Mutating a minibinder against a sigma-70 region 4 protein

The starting design is an 83-residue helical minibinder, and its target is an RNA polymerase sigma-70 region 4 domain-containing protein from Coriobacteriales. The structures described here are computed, not measured, as is every conclusion about binding.

Target sequence: MSDGFLGATDARAWWSTVRAASRDLARMERAVGRMRAREGLRGAPVSGTGRSSGPRDANRATDARMDYEAACAPAMESARSLLGTADRLLWGDAGGGVAELLGATAASVVRLRHVDALPWSDVARSLSLSPSTCRQMEGVAMDLMDALGPGRVLDGNGCATEPMDI

Starting design: MKKIEILKELEELSKSKSKSLEDVILLLMPFNRNEPYFQELIKGIKKEEDKEIKKEKAKRLWKFLELQAKENKKEFKEIIKKK

Backbone model:
């Protein structure tokens, strides 16, 4: 069994990899989008400048985009898988998740900070909370994930603890 | 260990200003709602060997409970108004 949380030192370290993956995926998706837009322009065989014009130039843009997608495919799939795990940790699957355990606001703080990669001021503004409150909620969420581990946070089984007396 | 004793211990660990008994009782509402999970958080705080990290963990959990109690107090007042 790996130490910490899902192969990282702790939950905070793992969520740092989520934030990085989200940024990398967005960057790759934007690059593909720009290439597809250029495919549309090159697919209209307008006589241009230069030596070659016509179907080969249109096919070149399509080939370049397909080559880029193929080169990025493992990284994009890995990032999407990681983001899928992050979503389940926050919202659960038929129960569980940070939202069930600590409330939707705490889950939203983690989402906005680590999936949407927003600065704390934007997280705070989105939720009508102070930045300090957001940092504290995020901290409690990280502590919870470290205390329970990913399995007990996820769906289906809840937290196996002894009830305390009053 | 009684829940009030646990909350008082958390208050001391967080180095928060002492609250009246009435105010501590208001924290029981959010504590009871998710007690098994808060119990795990408190166990984690107690296991923490670094004094400053322990205090930070206790402080943010205490403030989280205060926020929840504030929202519960608002909700309770709205229910009474409707009667």
């Amino acid at each position: 069994m790996s130490d910490g949380f899902l192969g990282a030192t702790d939950a905070r370290a793992w969520w740092s990899t989520v934030r990085a993956a989200s940024r990398d995926l967005a960057r790759m998706e934007r690059a593909v989008g720009r290439m597809r837009a250029r495919e549309g322009l090159r697919g209209a065989p307008v006589s241009g400048t230069g030596r070659s014009s016509g179907p080969r130039d249109a096919n070149r843009a399509t080939d370049a985009r397909m080559d880029y997608e193929a080169a990025c495919a493992p990284a994009m799939e890995s990032a999407r898988s990681l983001l899928g795990t992050a979503d389940r940790l926050l919202w659960g699957d038929a129960g569980g998740g940070v939202a069930e355990l600590l409330g939707a606001t705490a889950a939203s703080v983690v989402r906005l900070r680590h999936v949407d990669a927003l600065p704390w001021s934007d997280v705070a503004r989105s939720l009508s909370l102070s930045p300090s409150t957001c940092r504290q909620m995020e901290g409690v969420a990280m502590d919870l994930m470290d205390a329970l581990g990913p399995g007990r946070v996820l769906d289906g089984n809840g937290c196996a603890t002894e009830p305390m007396d009053i | 260990m009684k829940k009030i004793e646990i909350l008082k211990e958390l208050e001391e660990l967080s180095k928060s200003k002492s609250k009246s008994l009435e105010d501590v009782i208001l924290l029981l509402m959010p504590f009871n709602r998710n007690e098994p999970y808060f119990q795990e958080l408190i166990k984690g705080i107690k296991k923490e060997e670094d004094k400053e990290i322990k205090k930070e963990k206790a402080k943010r959990l205490w403030k989280f409970l205060e926020l929840q109690a504030k929202e519960n107090k608002k909700e309770f007042k709205e229910i009474i108004k409707k009667k």

The binder's third helix lays Tyr37 against target Leu101 and Leu144, and Leu41 against target Asp143 and Leu144, while its Glu40 forms a salt bridge with target Arg152. From the fourth helix, Arg60 pairs with target Asp143, Lys63 meets target Gln136, and Phe64 covers target Leu102 and Val140. Binder Lys2, Lys3, Ile6, Phe31, Glu35 and Gln39 gather around the target's tail, Thr161 to Ile166.

Each design mutates the incumbent, the best binder so far, and is compared with it. All mutations are in the binder.

1. Phe31Trp + Pro36Tyr is predicted to leave binding about unchanged. Pro36 only grazes the target, whereas tyrosine reaches target Leu148 and hydrogen-bonds to target Arg152. However, Trp31 gives up the phenylalanine's contact with target Met164, and the binder repositions, losing Gln39's hydrogen bonds to the tail. Gains and losses may cancel, and the starting design stays.

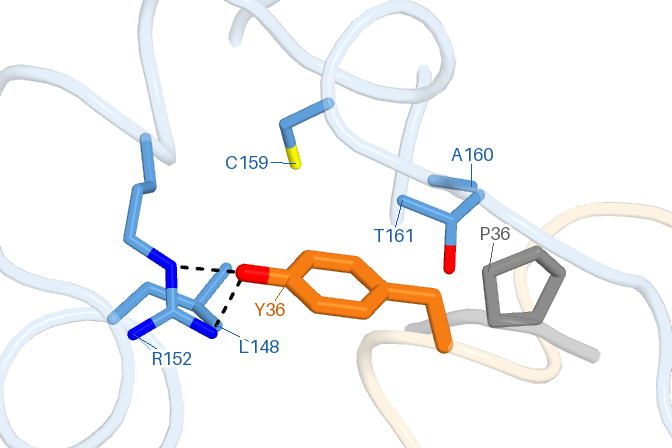
Pro36Tyr near target Leu148, Arg152 and Cys159 to Thr161, with the old side chain gray, the new one orange and target residues blue. Dashes in these pictures mark polar contacts in a single prediction; the text goes by what most predictions agree on, which may be fewer bonds.

2. Glu40Asp + Arg60His is predicted to weaken binding severely, and the complex cannot be modelled reliably. Both salt-bridging residues change together. Aspartate keeps its charge but has less reach toward target Arg152, and histidine, shorter than arginine and mostly neutral, is a poor partner for target Asp143. Either could be responsible.

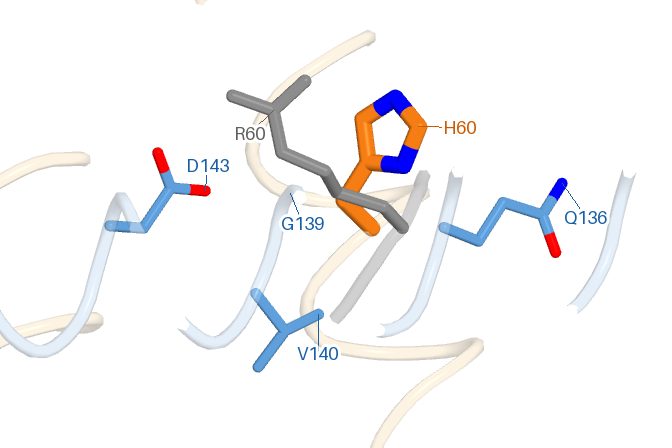
Arg60His laid onto the earlier design's pose, with target Gln136, Gly139, Val140 and Asp143.

3. Ile6Tyr + Pro36Glu is predicted to strengthen binding and becomes the incumbent. Tyr6 loses the isoleucine's contact with target Met164, and the binder settles differently, again without Gln39's hydrogen bonds to the tail. Glu36 only brushes target Arg152, Cys159 and Ala160. A second negative charge near that arginine could help, but the contacts do not clearly explain the gain.

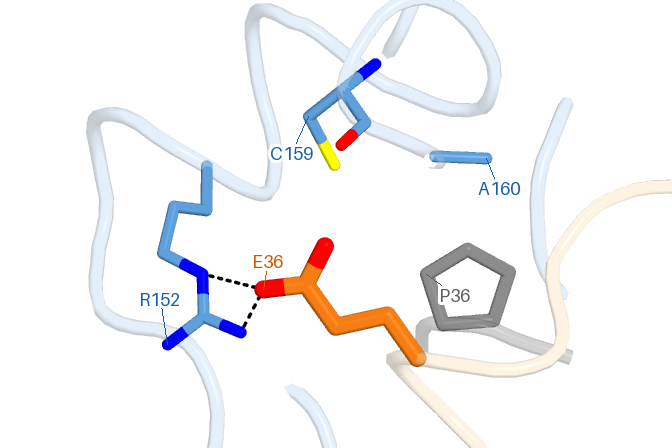
Pro36Glu near target Arg152, Cys159 and Ala160, with the old binder laid onto the new pose.

4. Lys63Asn + Lys83Arg makes little difference to predicted binding and is not kept. Asn63 stays against target Gln136 and adds a hydrogen bond, as two amides readily can, while binder Leu67 picks up target Met137. Position 83, at the chain's end, has no lasting contact as either residue.

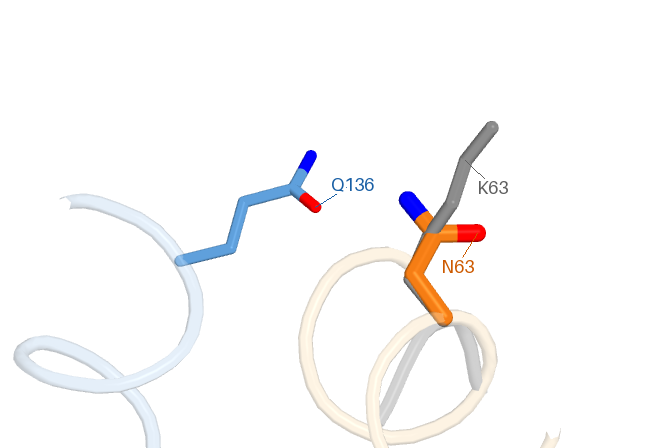
Lys63Asn beside target Gln136.

5. With Glu36Ser + Leu61Ile, binding is predicted to weaken sharply. Serine removes the charge near target Arg152 and only skims target Thr161. Ile61, like the leucine, hardly meets target Val140, but binder Arg60 loses its contact with that valine. The missing charge may matter, or the β-branched isoleucine may disturb the fourth helix; these small contact changes do not account for so large a drop.

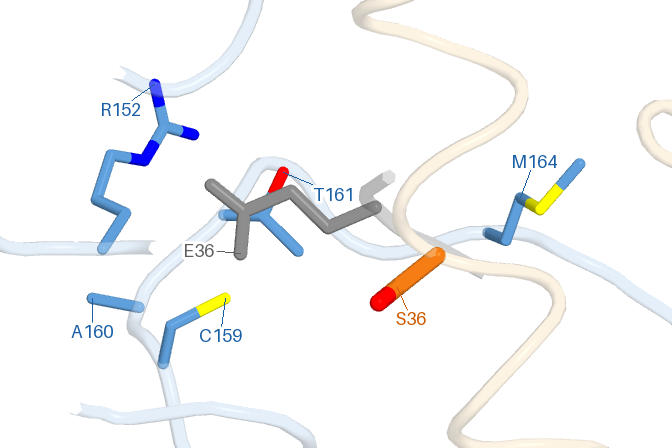
Glu36Ser with target Arg152, Cys159, Ala160, Thr161 and Met164.

6. Val24Tyr + Tyr37Ala is predicted to strengthen binding, and both mutations carry forward. Tyr37 lies against target Leu101, Leu144 and Leu148 and hydrogen-bonds to the Leu101 backbone, while alanine retains only faint contact with the three. Position 24 stays off the interface. Lost contacts do not explain an improvement; perhaps the ring crowds the site, or Tyr24 helps the binder's own fold.

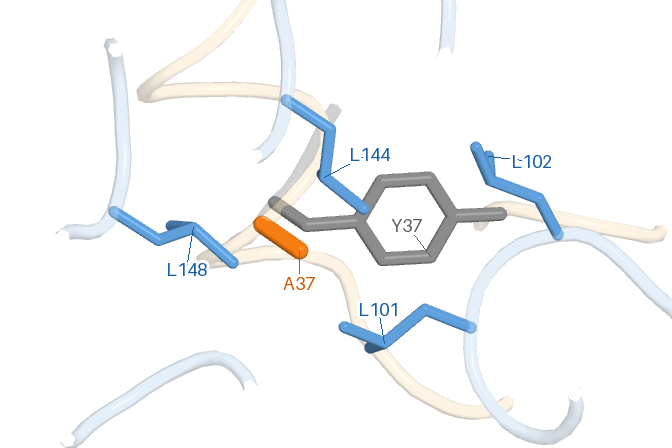
Tyr37Ala among target Leu101, Leu102, Leu144 and Leu148.

7. Glu40Trp + Gln68Phe is predicted to weaken binding. Tryptophan still rests against target Leu148 and Arg152 but cannot form the salt bridge, and Phe68 loses the glutamine's slight contact with target Leu102. The binder moves, bringing Ala37 onto target Leu101 and Phe64 onto target Met137, while Arg60 leaves target Val140. The lost charge pair is a plausible cause.

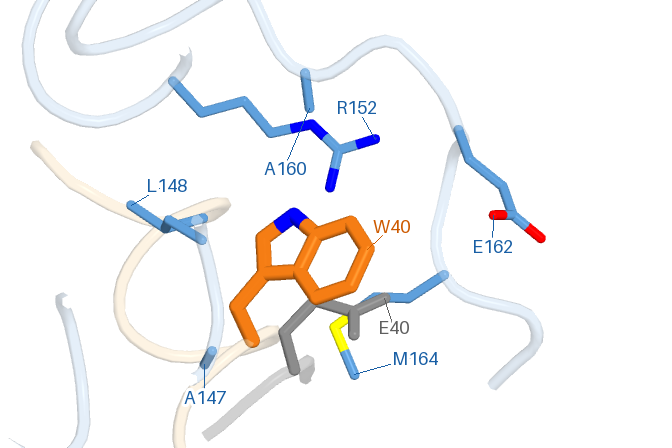
Glu40Trp with target Ala147, Leu148, Arg152, Ala160, Glu162 and Met164.

8. For Arg33Thr + Leu41Lys, the prediction is much weaker binding, with no dependable placement of the binder. In the incumbent, Arg33 touches target Ala160, and Leu41 sits against target Asp143 and Leu144. Despite the nearby aspartate, burying a lysine's charge against the target's leucine is probably costly, though Thr33 may contribute.

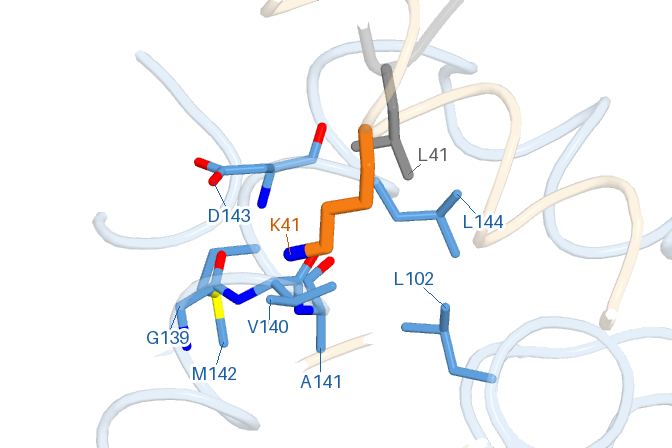
Leu41Lys laid onto the earlier design's pose, with target Leu102 and Gly139 to Leu144.

9. Leu41Trp + Arg60Gly is also predicted to weaken binding greatly, leaving the binder's position uncertain. Glycine removes Arg60's salt bridge with target Asp143 and its contacts with target Gln136, Gly139 and Val140, and it tends to destabilize helices. That probably outweighs relief from the like charge of nearby target Arg12. Tryptophan may also be too large for Leu41's place.

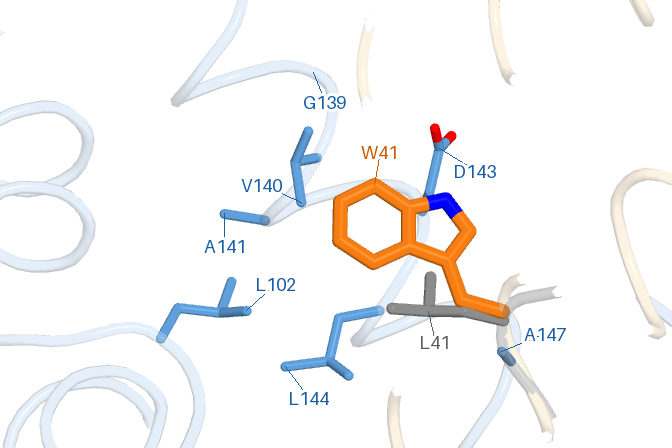
Leu41Trp laid onto the earlier design's pose, with nearby target residues including Val140, Asp143, Leu144 and Ala147.

10. Leu21Glu + Gly44Ala is predicted to strengthen binding, giving a new incumbent. Gly44 has no stable contact, but alanine's methyl group reaches target Ala147, and binder Asn34 gains a hydrogen bond to the backbone of target Leu101. Filling a small gap while steadying the third helix would make sense of the gain. Glu21 stays off the interface, like the leucine, but an indirect effect remains possible.

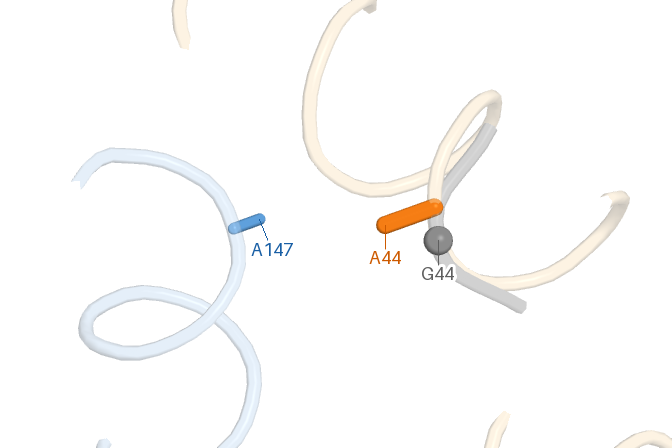
Gly44Ala beside target Ala147.

11. Phe38Asp + Glu40Arg is predicted to weaken binding. Aspartate abandons the phenylalanine's hydrophobic contact with target Leu102. Arg40 still lies along target Leu148 and Arg152, but puts positive charge beside positive charge where there was a salt bridge. Both changes look unfavorable, and their shares cannot be separated.

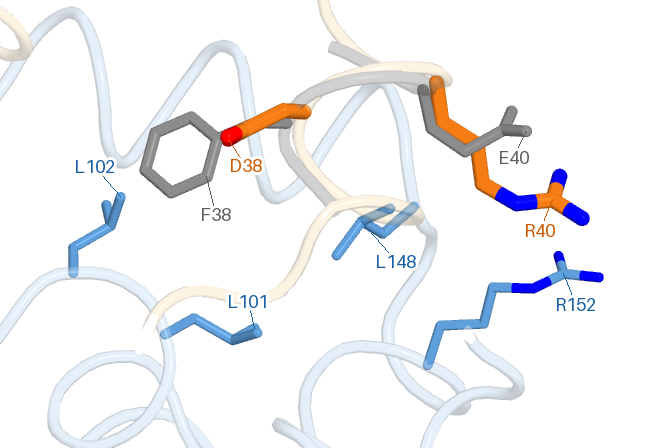
Glu40Arg and Phe38Asp with target Leu101, Leu102, Leu148 and Arg152.

12. Predicted binding holds roughly level with Pro30Ala + Asn34Tyr, so the incumbent stands. Position 30 remains off the interface. Tyr34 trades the hydrogen bond to target Leu101 for contact with target Leu102 and Gly103. As the binder adjusts, its Glu36 engages target Asn157 and Gly158, but its Phe38, Glu40 and Ala44 lose packing against target Leu102, Arg152 and Ala147, respectively. The exchange appears even.

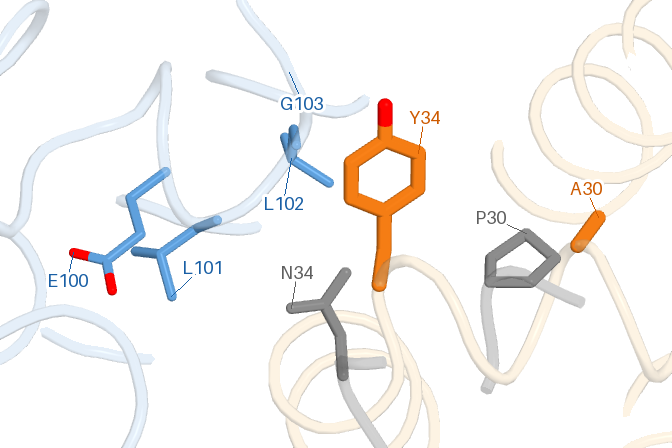
Asn34Tyr and Pro30Ala, with target Glu100 to Gly103 and the old binder laid onto the new pose.

13. Leu61Phe + Lys63Asn is predicted neither to strengthen nor to weaken binding appreciably, and is set aside. Phenylalanine makes fuller contact with target Val140 than leucine does, and Asn63 again hydrogen-bonds to target Gln136. The binder shifts, bringing Ala37 against target Leu148. As in design 4, added contacts bring no clear benefit.

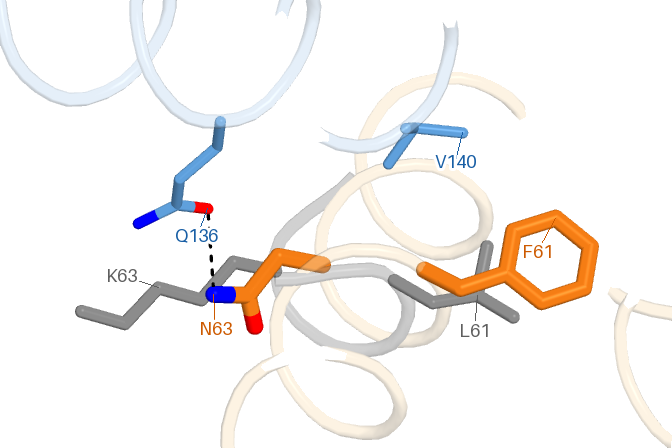
Lys63Asn and Leu61Phe with target Gln136 and Val140.

14. Phe38Leu + Leu41Ala is predicted to weaken binding. Leu38 no longer holds target Leu102, and Ala41 only grazes target Leu144 and Ala147, where leucine sits firmly against target Asp143 and Leu144. The binder moves, and its Arg60 loses target Val140. Shrinking both side chains probably leaves the hydrophobic center underfilled.

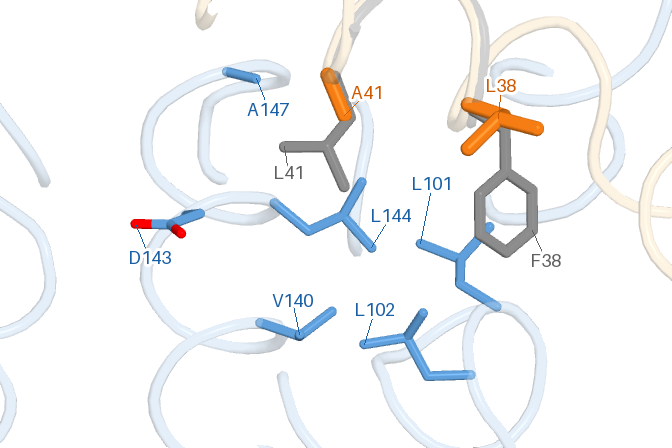
Leu41Ala and Phe38Leu with target Leu101, Leu102, Val140, Asp143, Leu144 and Ala147.

15. Arg33Gln + Leu41Tyr leaves predicted binding essentially as it is and is not adopted. Either residue at position 33 just brushes target Asn157. Tyr41 preserves the contacts with target Asp143 and Leu144, and adds contact with target Val140 and a hydrogen bond to its backbone. An aromatic ring thus seems to fit, so bulk alone may not explain design 9.

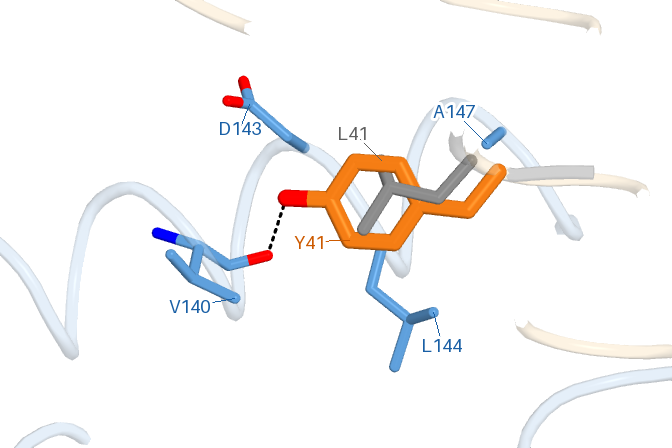
Leu41Tyr with target Val140, Asp143, Leu144 and Ala147.

The best binder overall is design 10, which carries Ile6Tyr + Leu21Glu + Val24Tyr + Pro36Glu + Tyr37Ala + Gly44Ala. It is predicted to bind far more strongly than the starting design, through a confidently modelled interface in which both Glu36 and Glu40 form salt bridges with target Arg152.

Final design: MKKIEYLKELEELSKSKSKSEEDYILLLMPFNRNEEAFQELIKAIKKEEDKEIKKEKAKRLWKFLELQAKENKKEFKEIIKKK

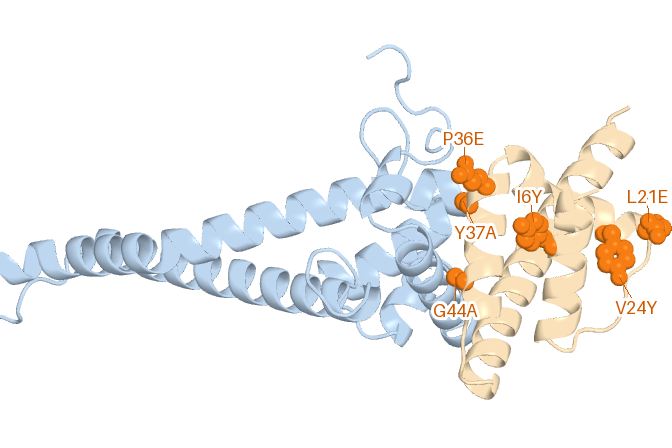
The whole final complex, with the target pale blue, the binder pale orange and side chains that differ from the start as orange spheres.

The predictions favor a hydrophobic center flanked by charge pairs, though paired mutations make each position's role an inference. In the center, binder Phe38 and Phe64 cover target Leu102, with Phe64 also on target Val140, and leucine or tyrosine at binder position 41 covers target Leu144. Alanine suits binder position 44, opposite target Ala147, and suffices at position 37. On the flanks, target Arg152 favors glutamates at binder positions 36 and 40, and target Asp143 favors the long, positive side chain of binder Arg60.

Extra hydrogen bonds to target Gln136 bring no evident gain, and the initial contacts with the end of the target's tail appear dispensable. The predictions argue against shortening, removing or reversing the paired charges, placing lysine at binder position 41, or shrinking the side chains at binder positions 38 and 41.